Biochemist: An arginine stands beside a run of mostly hydrophobic helical residues on our target, a bacterial diacylglyceryl transferase.

The target sequence is: MSMHAETMDEVLNPLDQVEEVLAAHDWVFDRMTNDELMVEVAGKSGSYRLFFIWQADMNAMQFCCQYELYIPKDKHQSAGIALMTINENLWMGHFDLPRDSGVPSFRHTCLFRGFGNVSFAEHIEDMMDISLAQCERYYPVFHLLAAANDANDASLSLALMETAGES

The starting minibinder, 87 residues long, is: MSRKRKRITINLNPDDIDPEAEVLKVIEFVLQLPENAGDDPELIEALKNILKSFFPDYDVTLTVETEVGDGEKEIRILIEIRKRKRR

Structure prediction before any mutation:
């Protein structure tokens, strides 16, 4: 009786399938806890940290794809306008900029009520592919916001020290 | 094998471009996306707004070139920043 119930609870944790998807792509990951997993991914333009967080109480998995970029507070108003623009027509997920971290990210939450006999692997792959493609698409926006970090207004040399030929 | 190419050039100063203005900086991005990524009007609008906000006293040209083929979409973004000269 109790052994059966414990097995059912562990079968409902989607992070085990996330690990299978990541392993199939030869990505190195860190299973930080039973409910948290992180992987670092080098995209074609940017670099990213992906977080998968299982919220068992809500039957929800939170997905977050963080840029490895920092946007200083004096650019948060400009970032907010950019976020409104790029989020307007997203069919899945959204970009945000947490005030405390200054690190822009793409977020999506999956609900797992009725998870049962449906394979999650393909859904996880699709979610990851769509999310990374969106992060790659808008990388120039966040790169510019991060690169303009200085006290000098309109200073070209500080905001543009690197040519952004990151390919 | 067949690739389709589109090019859009946007001058963020609507008055006049000074062809004698020196190019002070060039910023380039090369993006690789899935072929079904769709059009990029939100990307272009966001870039325009940021560039206008960050370089209000400059002539800024934004060139976006898109190439689609073989299951991939490549977007080349070229940003040229010139000092605005008096006319």
């Amino acid at each position: 009786m109790s052994m059966h119930a414990e097995t059912m609870d562990e079968v409902l944790n989607p992070l085990d399938q996330v690990e299978e998807v990541l392993a199939a792509h030869d990505w190195v990951f860190d299973r930080m806890t039973n409910d948290e997993l992180m992987v670092e991914v080098a995209g074609k333009s940017g670099s990213y940290r992906l977080f998968f967080i299982w919220q068992a109480d809500m039957n929800a998995m939170q997905f977050c794809c963080q840029y490895e970029l920092y946007i200083p507070k004096d650019k948060h108003q400009s970032a907010g306008i950019a976020l409104m623009t790029i989020n307007e027509n997203l069919w899945m997920g959204h970009f945000d900029l947490p005030r405390d971290s200054g690190v822009p990210s793409f977020r999506h939450t999956c609900l797992f009520r009725g998870f049962g006999n449906v394979s999650f692997a393909e859904h996880i792959e699709d979610m990851m592919d769509i999310s990374l493609a969106q992060c790659e698409r808008y990388y120039p926006v966040f790169h510019l916001l991060a690169a303009a970090n200085d006290a000098n207004d309109a200073s070209l040399s500080l905001a543009l020290m690197e040519t952004a030929g990151e390919s | 094998m067949s690739r389709k190419r589109k090019r859009i050039t946007i001058n963020l100063n609507p008055d006049d471009i000074d062809p004698e203005a020196e190019v002070l900086k060039v910023i380039e991005f090369v993006l690789q996306l899935p072929e079904n990524a769709g059009d990029d009007p939100e990307l272009i609008e966001a870039l325009k707004n940021i560039l206008k906000s960050f370089f209000p006293d400059y002539d800024v040209t934004l060139t976006v070139e898109t190439e689609v083929g073989d299951g991939e979409k490549e977007i080349r973004i070229l940003i040229e920043i010139r000092k605005r000269k008096r006319r």

How do they meet?

Structural biologist: Every structure and outcome here is computed by assessing a predicted interface, and none is measured. That arginine, the target's R137, forms a salt bridge with binder D40. The binder's second strand and its helix cover the neighboring target surface, including Y138, P140, V141 and L144.

Biochemist: Each variant makes substitutions in the best binder so far, the incumbent. Is binding diminished in the F29V+L51Q variant?

Structural biologist: Yes, predicted binding is greatly diminished. On the binder's second strand, F29 lies against target Y139, P140, H143 and L144, while the helix's L51 only grazes L144. The variant has no reliable placement. Valine may be too short to replace the ring, though a polar glutamine could also unsettle the fold.

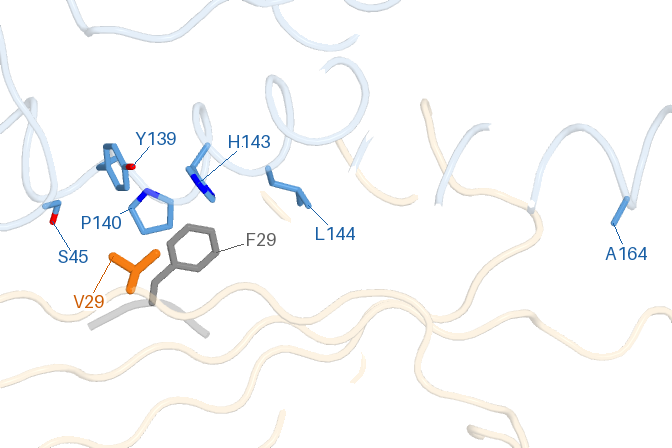
F29V is shown near target Y139, P140, H143 and L144, with the old side chain gray, the new one orange and target residues blue. Here and below, any dashes link polar atoms that lie close in one sampled model; the description keeps to bonds found in a majority of the models.

Biochemist: Does V30E+L31H compromise binding relative to the incumbent?

Structural biologist: Yes, severely, in the prediction. Binder V30 brushes target S45, whereas glutamate finds no lasting partner. Next along the strand, L31 rests on target R137 and P140; histidine keeps P140 but trades R137 for a hydrogen bond to S45. That may be poor compensation for nonpolar packing, but the substitutions cannot be judged separately.

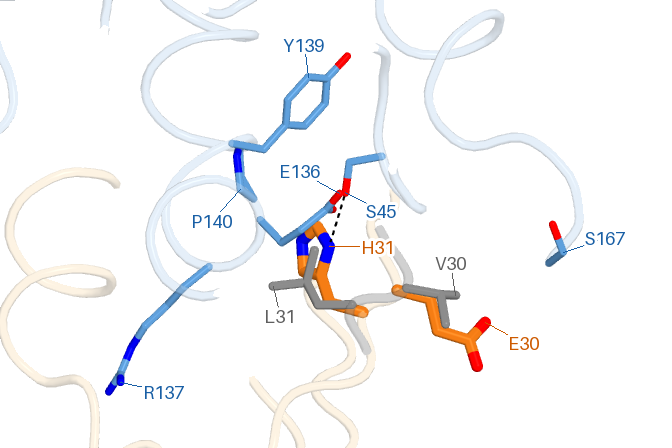
L31H and V30E are shown with target S45, R137 and P140.

Biochemist: Will E42D+Y58L let the binder engage the target more strongly?

Structural biologist: No, it is expected to bind about as strongly, so the starting design stays. The binder's helical E42 touches target T85 and hydrogen-bonds to N89, while the shorter aspartate only skims T85 and Y138. Loop position 58 goes from grazing target L156 to resting on A159 and L160. The binder shifts, its D57 meeting target T163 and its K83 pairing with target E162. Gains and losses may cancel.

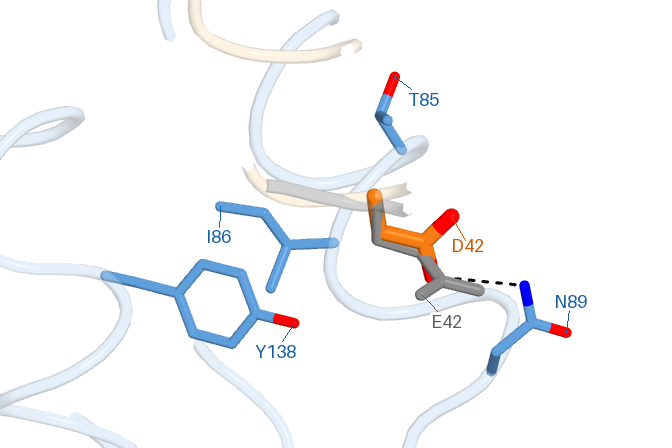
E42D is shown with target T85, N89 and Y138.

Biochemist: Is binding diminished in the A37G+E42A variant?

Structural biologist: No, predicted binding is enhanced, and this becomes the incumbent. Binder loop position 37 loses its backbone hydrogen bond to target R137. Binder A42 gives up glutamate's hydrogen bond and sits against target N89 and Y138 as the binder repositions. A small, helix-friendly side chain may fit more easily there, but the contacts alone don't explain the gain or apportion the credit.

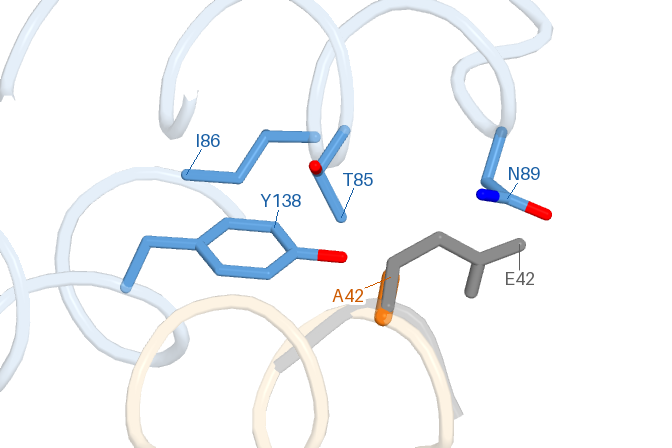
E42A is shown with target T85, N89 and Y138.

Biochemist: Does P34D+F54L compromise binding relative to that incumbent?

Structural biologist: No, it's a predicted improvement, and both substitutions carry forward. Binder loop position 34 leaves target A133 and just reaches K44. At helix position 54, leucine keeps phenylalanine's contacts with target K75 and A148 but exchanges L145 for L144. The binder resettles, its L33 losing target E136 and its E35 gaining a salt bridge to R137. Removing proline may free the loop to make that pairing, although leucine's fit could matter too.

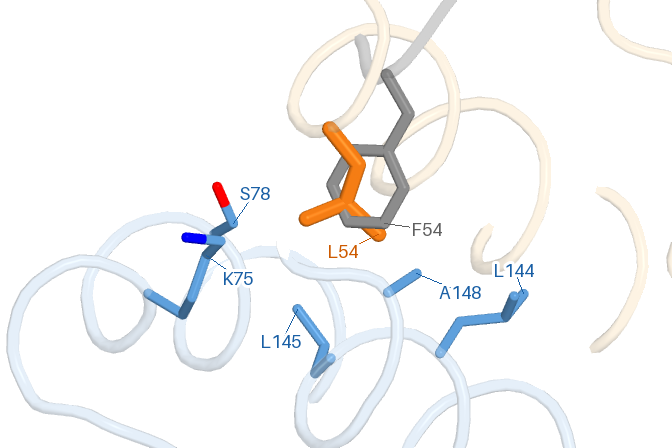
F54L is shown with target K75, L144, L145 and A148.

Biochemist: Will E28D+L43H let the binder engage more strongly?

Structural biologist: No, far less strongly, by the prediction. The binder's strand residue E28 only brushes target T163 and A164, while its helical L43 leans on target Y138. No convincing complex emerges, so the new contacts are unknown. I suspect that polar histidine suits this spot poorly, though aspartate is also a weak strand former.

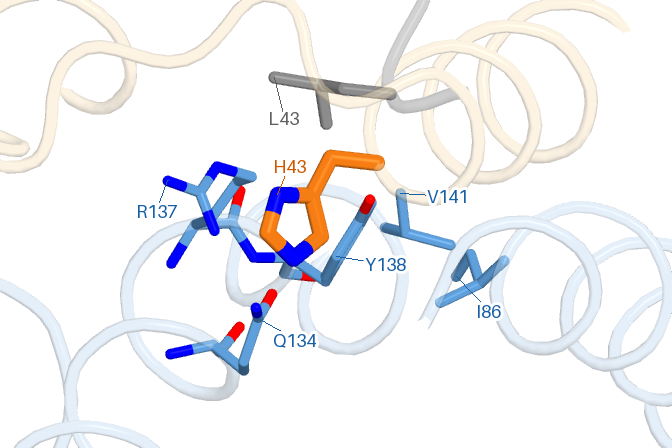
L43H, laid onto the earlier design's pose, is shown with target R137, Y138 and V141.

Biochemist: Is binding diminished with K25L+L31Y?

Structural biologist: Yes, modelled binding falls sharply. Binder strand position 25 moves from target L156 to A154. Tyrosine at binder 31 keeps target P140, leaves R137, reaches Y139 and hydrogen-bonds to H143. The binder shifts and gains contacts, including hydrogen bonds to target S45 and T85, but its I27 loses target L144 and its F29 loses Y139 and P140. The added ring may be displacing F29.

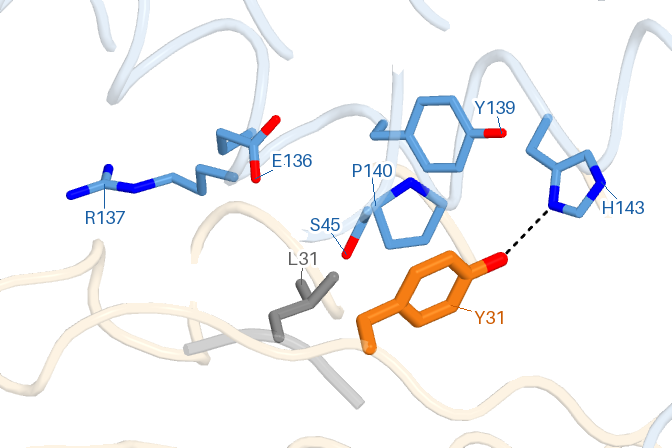
L31Y is shown with target R137, Y139, P140 and H143.

Biochemist: Does L24Q+F29Y compromise binding?

Structural biologist: Yes, it is predicted to compromise it badly. Binder L24, on the second strand, has no consistent target contact, whereas F29 covers target Y139, P140, H143 and L144. The variant cannot be placed with confidence. Burying tyrosine's hydroxyl may be costly, or glutamine may weaken the binder's own packing.

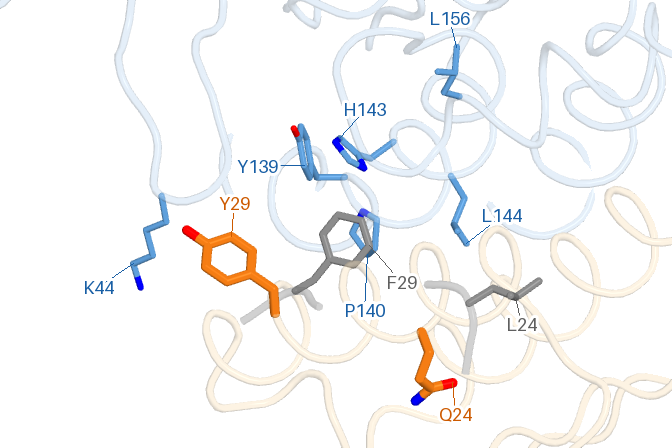
F29Y and L24Q are shown with target Y139, P140, H143, L144 and L156.

Biochemist: Will L47G+L54I make the binder engage more strongly?

Structural biologist: No, it is computed to engage less strongly. In the binder's helix, L47 covers target P140 and V141, while glycine scarcely reaches V141. Isoleucine at binder 54 retains target L144 but drops K75 and A148, and binder L51 now meets L144 too. Glycine removes a hydrophobic side chain, and both newcomers favor helices less than leucine does, so either could contribute.

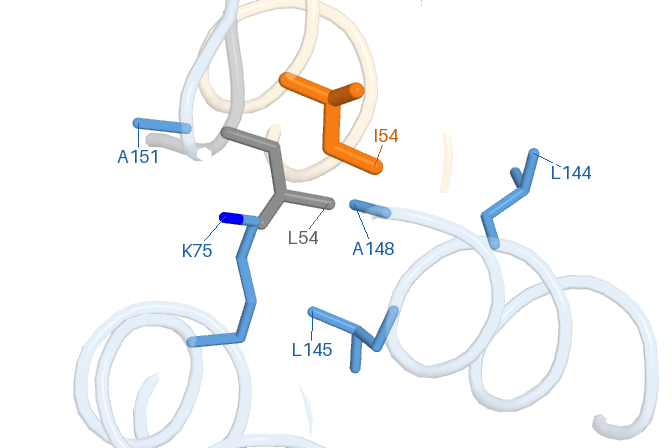
L54I is shown with target K75, L144 and A148.

Biochemist: Is binding diminished in the K25E+E28D variant?

Structural biologist: No, predicted binding is essentially undiminished, though the incumbent stays. Binder K25 lies against target L156, a contact glutamate gives up. Binder 28 remains marginal, brushing target A164 but no longer T163. These strand positions seem tolerant, which points toward histidine as the trouble in E28D+L43H.

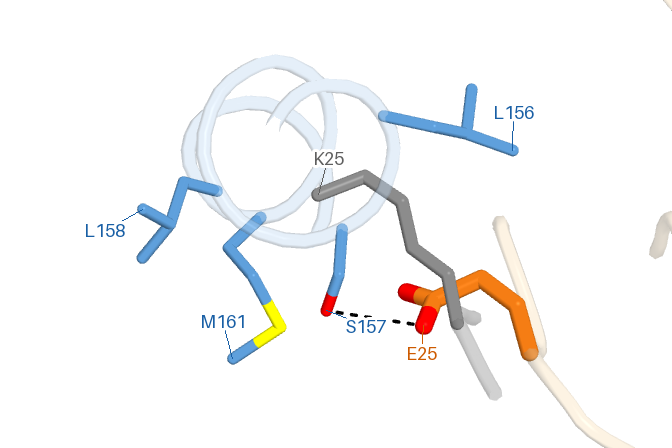
K25E is shown with target L156, L158 and M161.

Biochemist: Does F29I+Q32M compromise binding relative to the incumbent?

Structural biologist: Yes, it compromises predicted binding. Isoleucine at binder 29 holds target P140 and L144 but loses Y139 and H143. Further along the strand, methionine settles on target K44, which glutamine only grazes, and binder L33 regains target E136. Those additions apparently cannot replace the breadth of an aromatic ring.

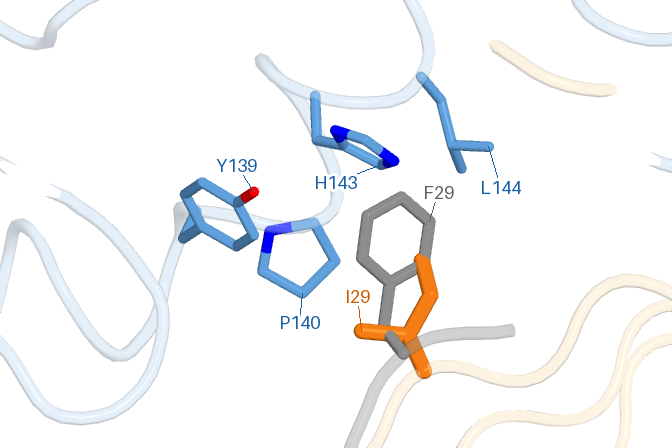
F29I is shown with target Y139, P140, H143 and L144.

Biochemist: Will V26A+A42Y let the binder engage more strongly?

Structural biologist: No, the expected binding is far weaker. Binder V26, on the second strand, has no regular target partner, while A42 nestles against target N89 and Y138. The variant yields no dependable bound arrangement. Tyrosine may crowd the space alanine fits, or trimming valine may destabilize the strand.

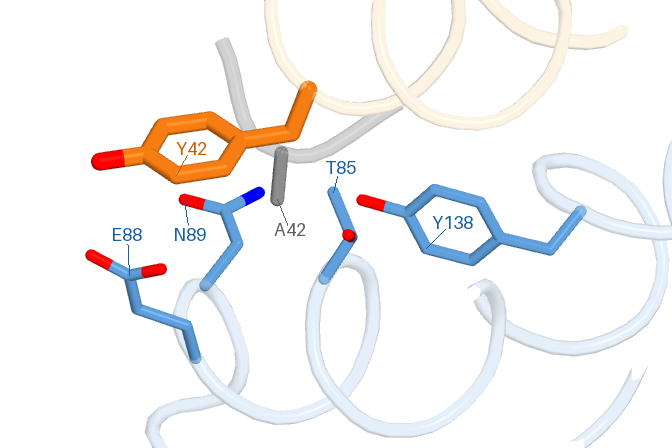
A42Y is shown with target T85, E88, N89 and Y138.

Biochemist: Is binding diminished with V26A+L33Y?

Structural biologist: Yes, greatly diminished in the prediction. The binder's strand residue L33 lies along target R137, and without a trustworthy complex, tyrosine's contacts cannot be read. Its bulk may be unwelcome, but V26A is shared with the previous variant and could account for both results.

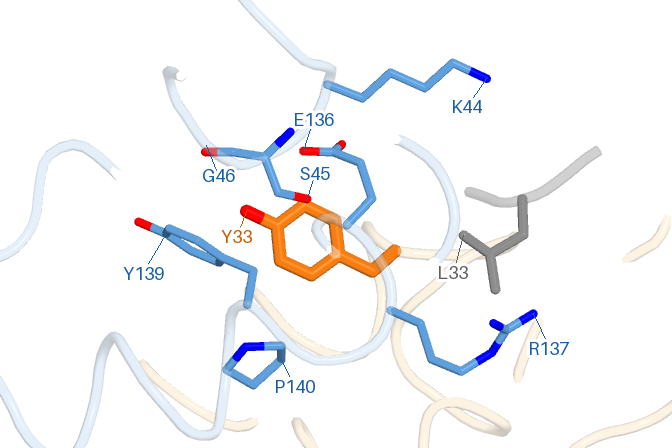
L33Y, laid onto the earlier design's pose, is shown with target K44, E136 and R137.

Biochemist: Does L33N+A46V compromise binding?

Structural biologist: Yes, computed binding suffers heavily. In the incumbent, binder L33 touches target R137, and helical A46 tucks against target A82, I86 and V141. The variant's position is too uncertain to assign contacts. Branched valine may overfill alanine's niche, while asparagine offers arginine less nonpolar surface than leucine does.

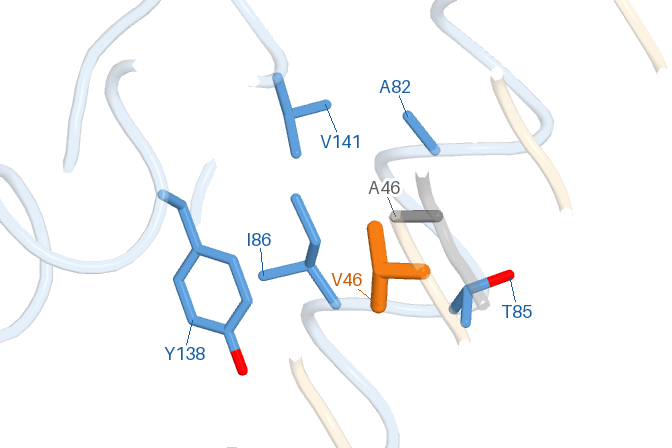
A46V is shown with target A82, I86 and V141.

Biochemist: Will L33D+I77F let the binder engage more strongly?

Structural biologist: No, it is predicted to engage far less strongly. Aspartate at binder 33 replaces packing against target R137 with a salt bridge, but binder E35 loses its own. On the binder's fourth strand, I77 touches target P140, whereas phenylalanine keeps no stable target contact. Binder F29 also loses target Y139, and binder I50 exchanges target L144 for A82. The charge pairing seems merely relocated while hydrophobic packing erodes.

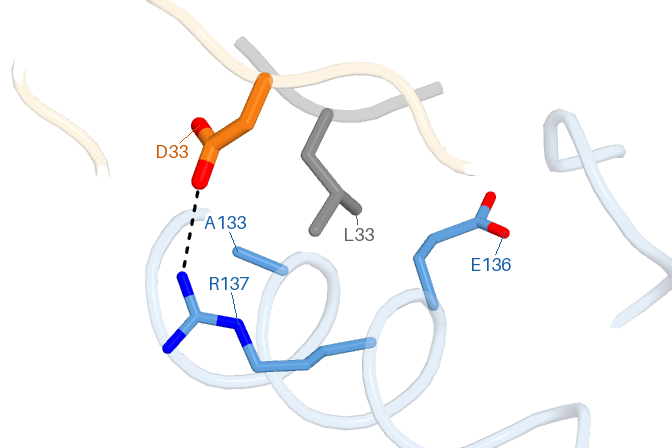
L33D is shown with target A133, E136 and R137.

Biochemist: Which design comes out best overall?

Structural biologist: The one carrying P34D+A37G+E42A+F54L, which has a confidently modelled interface and better predicted binding than the start.

Its sequence is: MSRKRKRITINLNPDDIDPEAEVLKVIEFVLQLDENGGDDPALIEALKNILKSLFPDYDVTLTVETEVGDGEKEIRILIEIRKRKRR

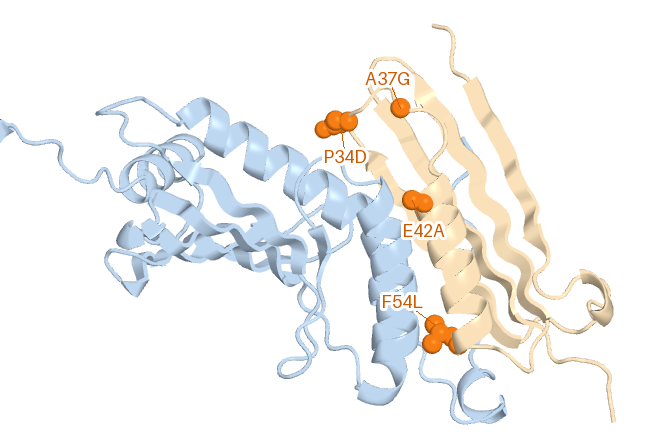
The whole final complex is shown with the target pale blue, the binder pale orange and the side chains that differ from the start as orange spheres.

Biochemist: So what does this target want from a binder?

Structural biologist: The predictions favor hydrophobic coverage around target P140, V141 and L144. Binder F29 appears central, supported by I27, L31, L47, I50 and I77, with binder L43 against target Y138. Variants with valine, isoleucine or tyrosine at binder 29 all fare worse. Along the binder's helix, the favored design has small alanines at 42 and 46 and leucine at 54. Around target R137, it combines nonpolar packing from binder L31 and L33 with salt bridges from the loop acids E35 and D40.

Because the substitutions come in pairs, preferences at single positions remain inferences. Still, the predictions argue against polar or aromatic replacements for binder L31, L33 and L43, bulk at 42 or 46, and glycine at 47. Above all, they disfavor gaining a hydrogen bond or salt bridge at the expense of the central hydrophobic packing.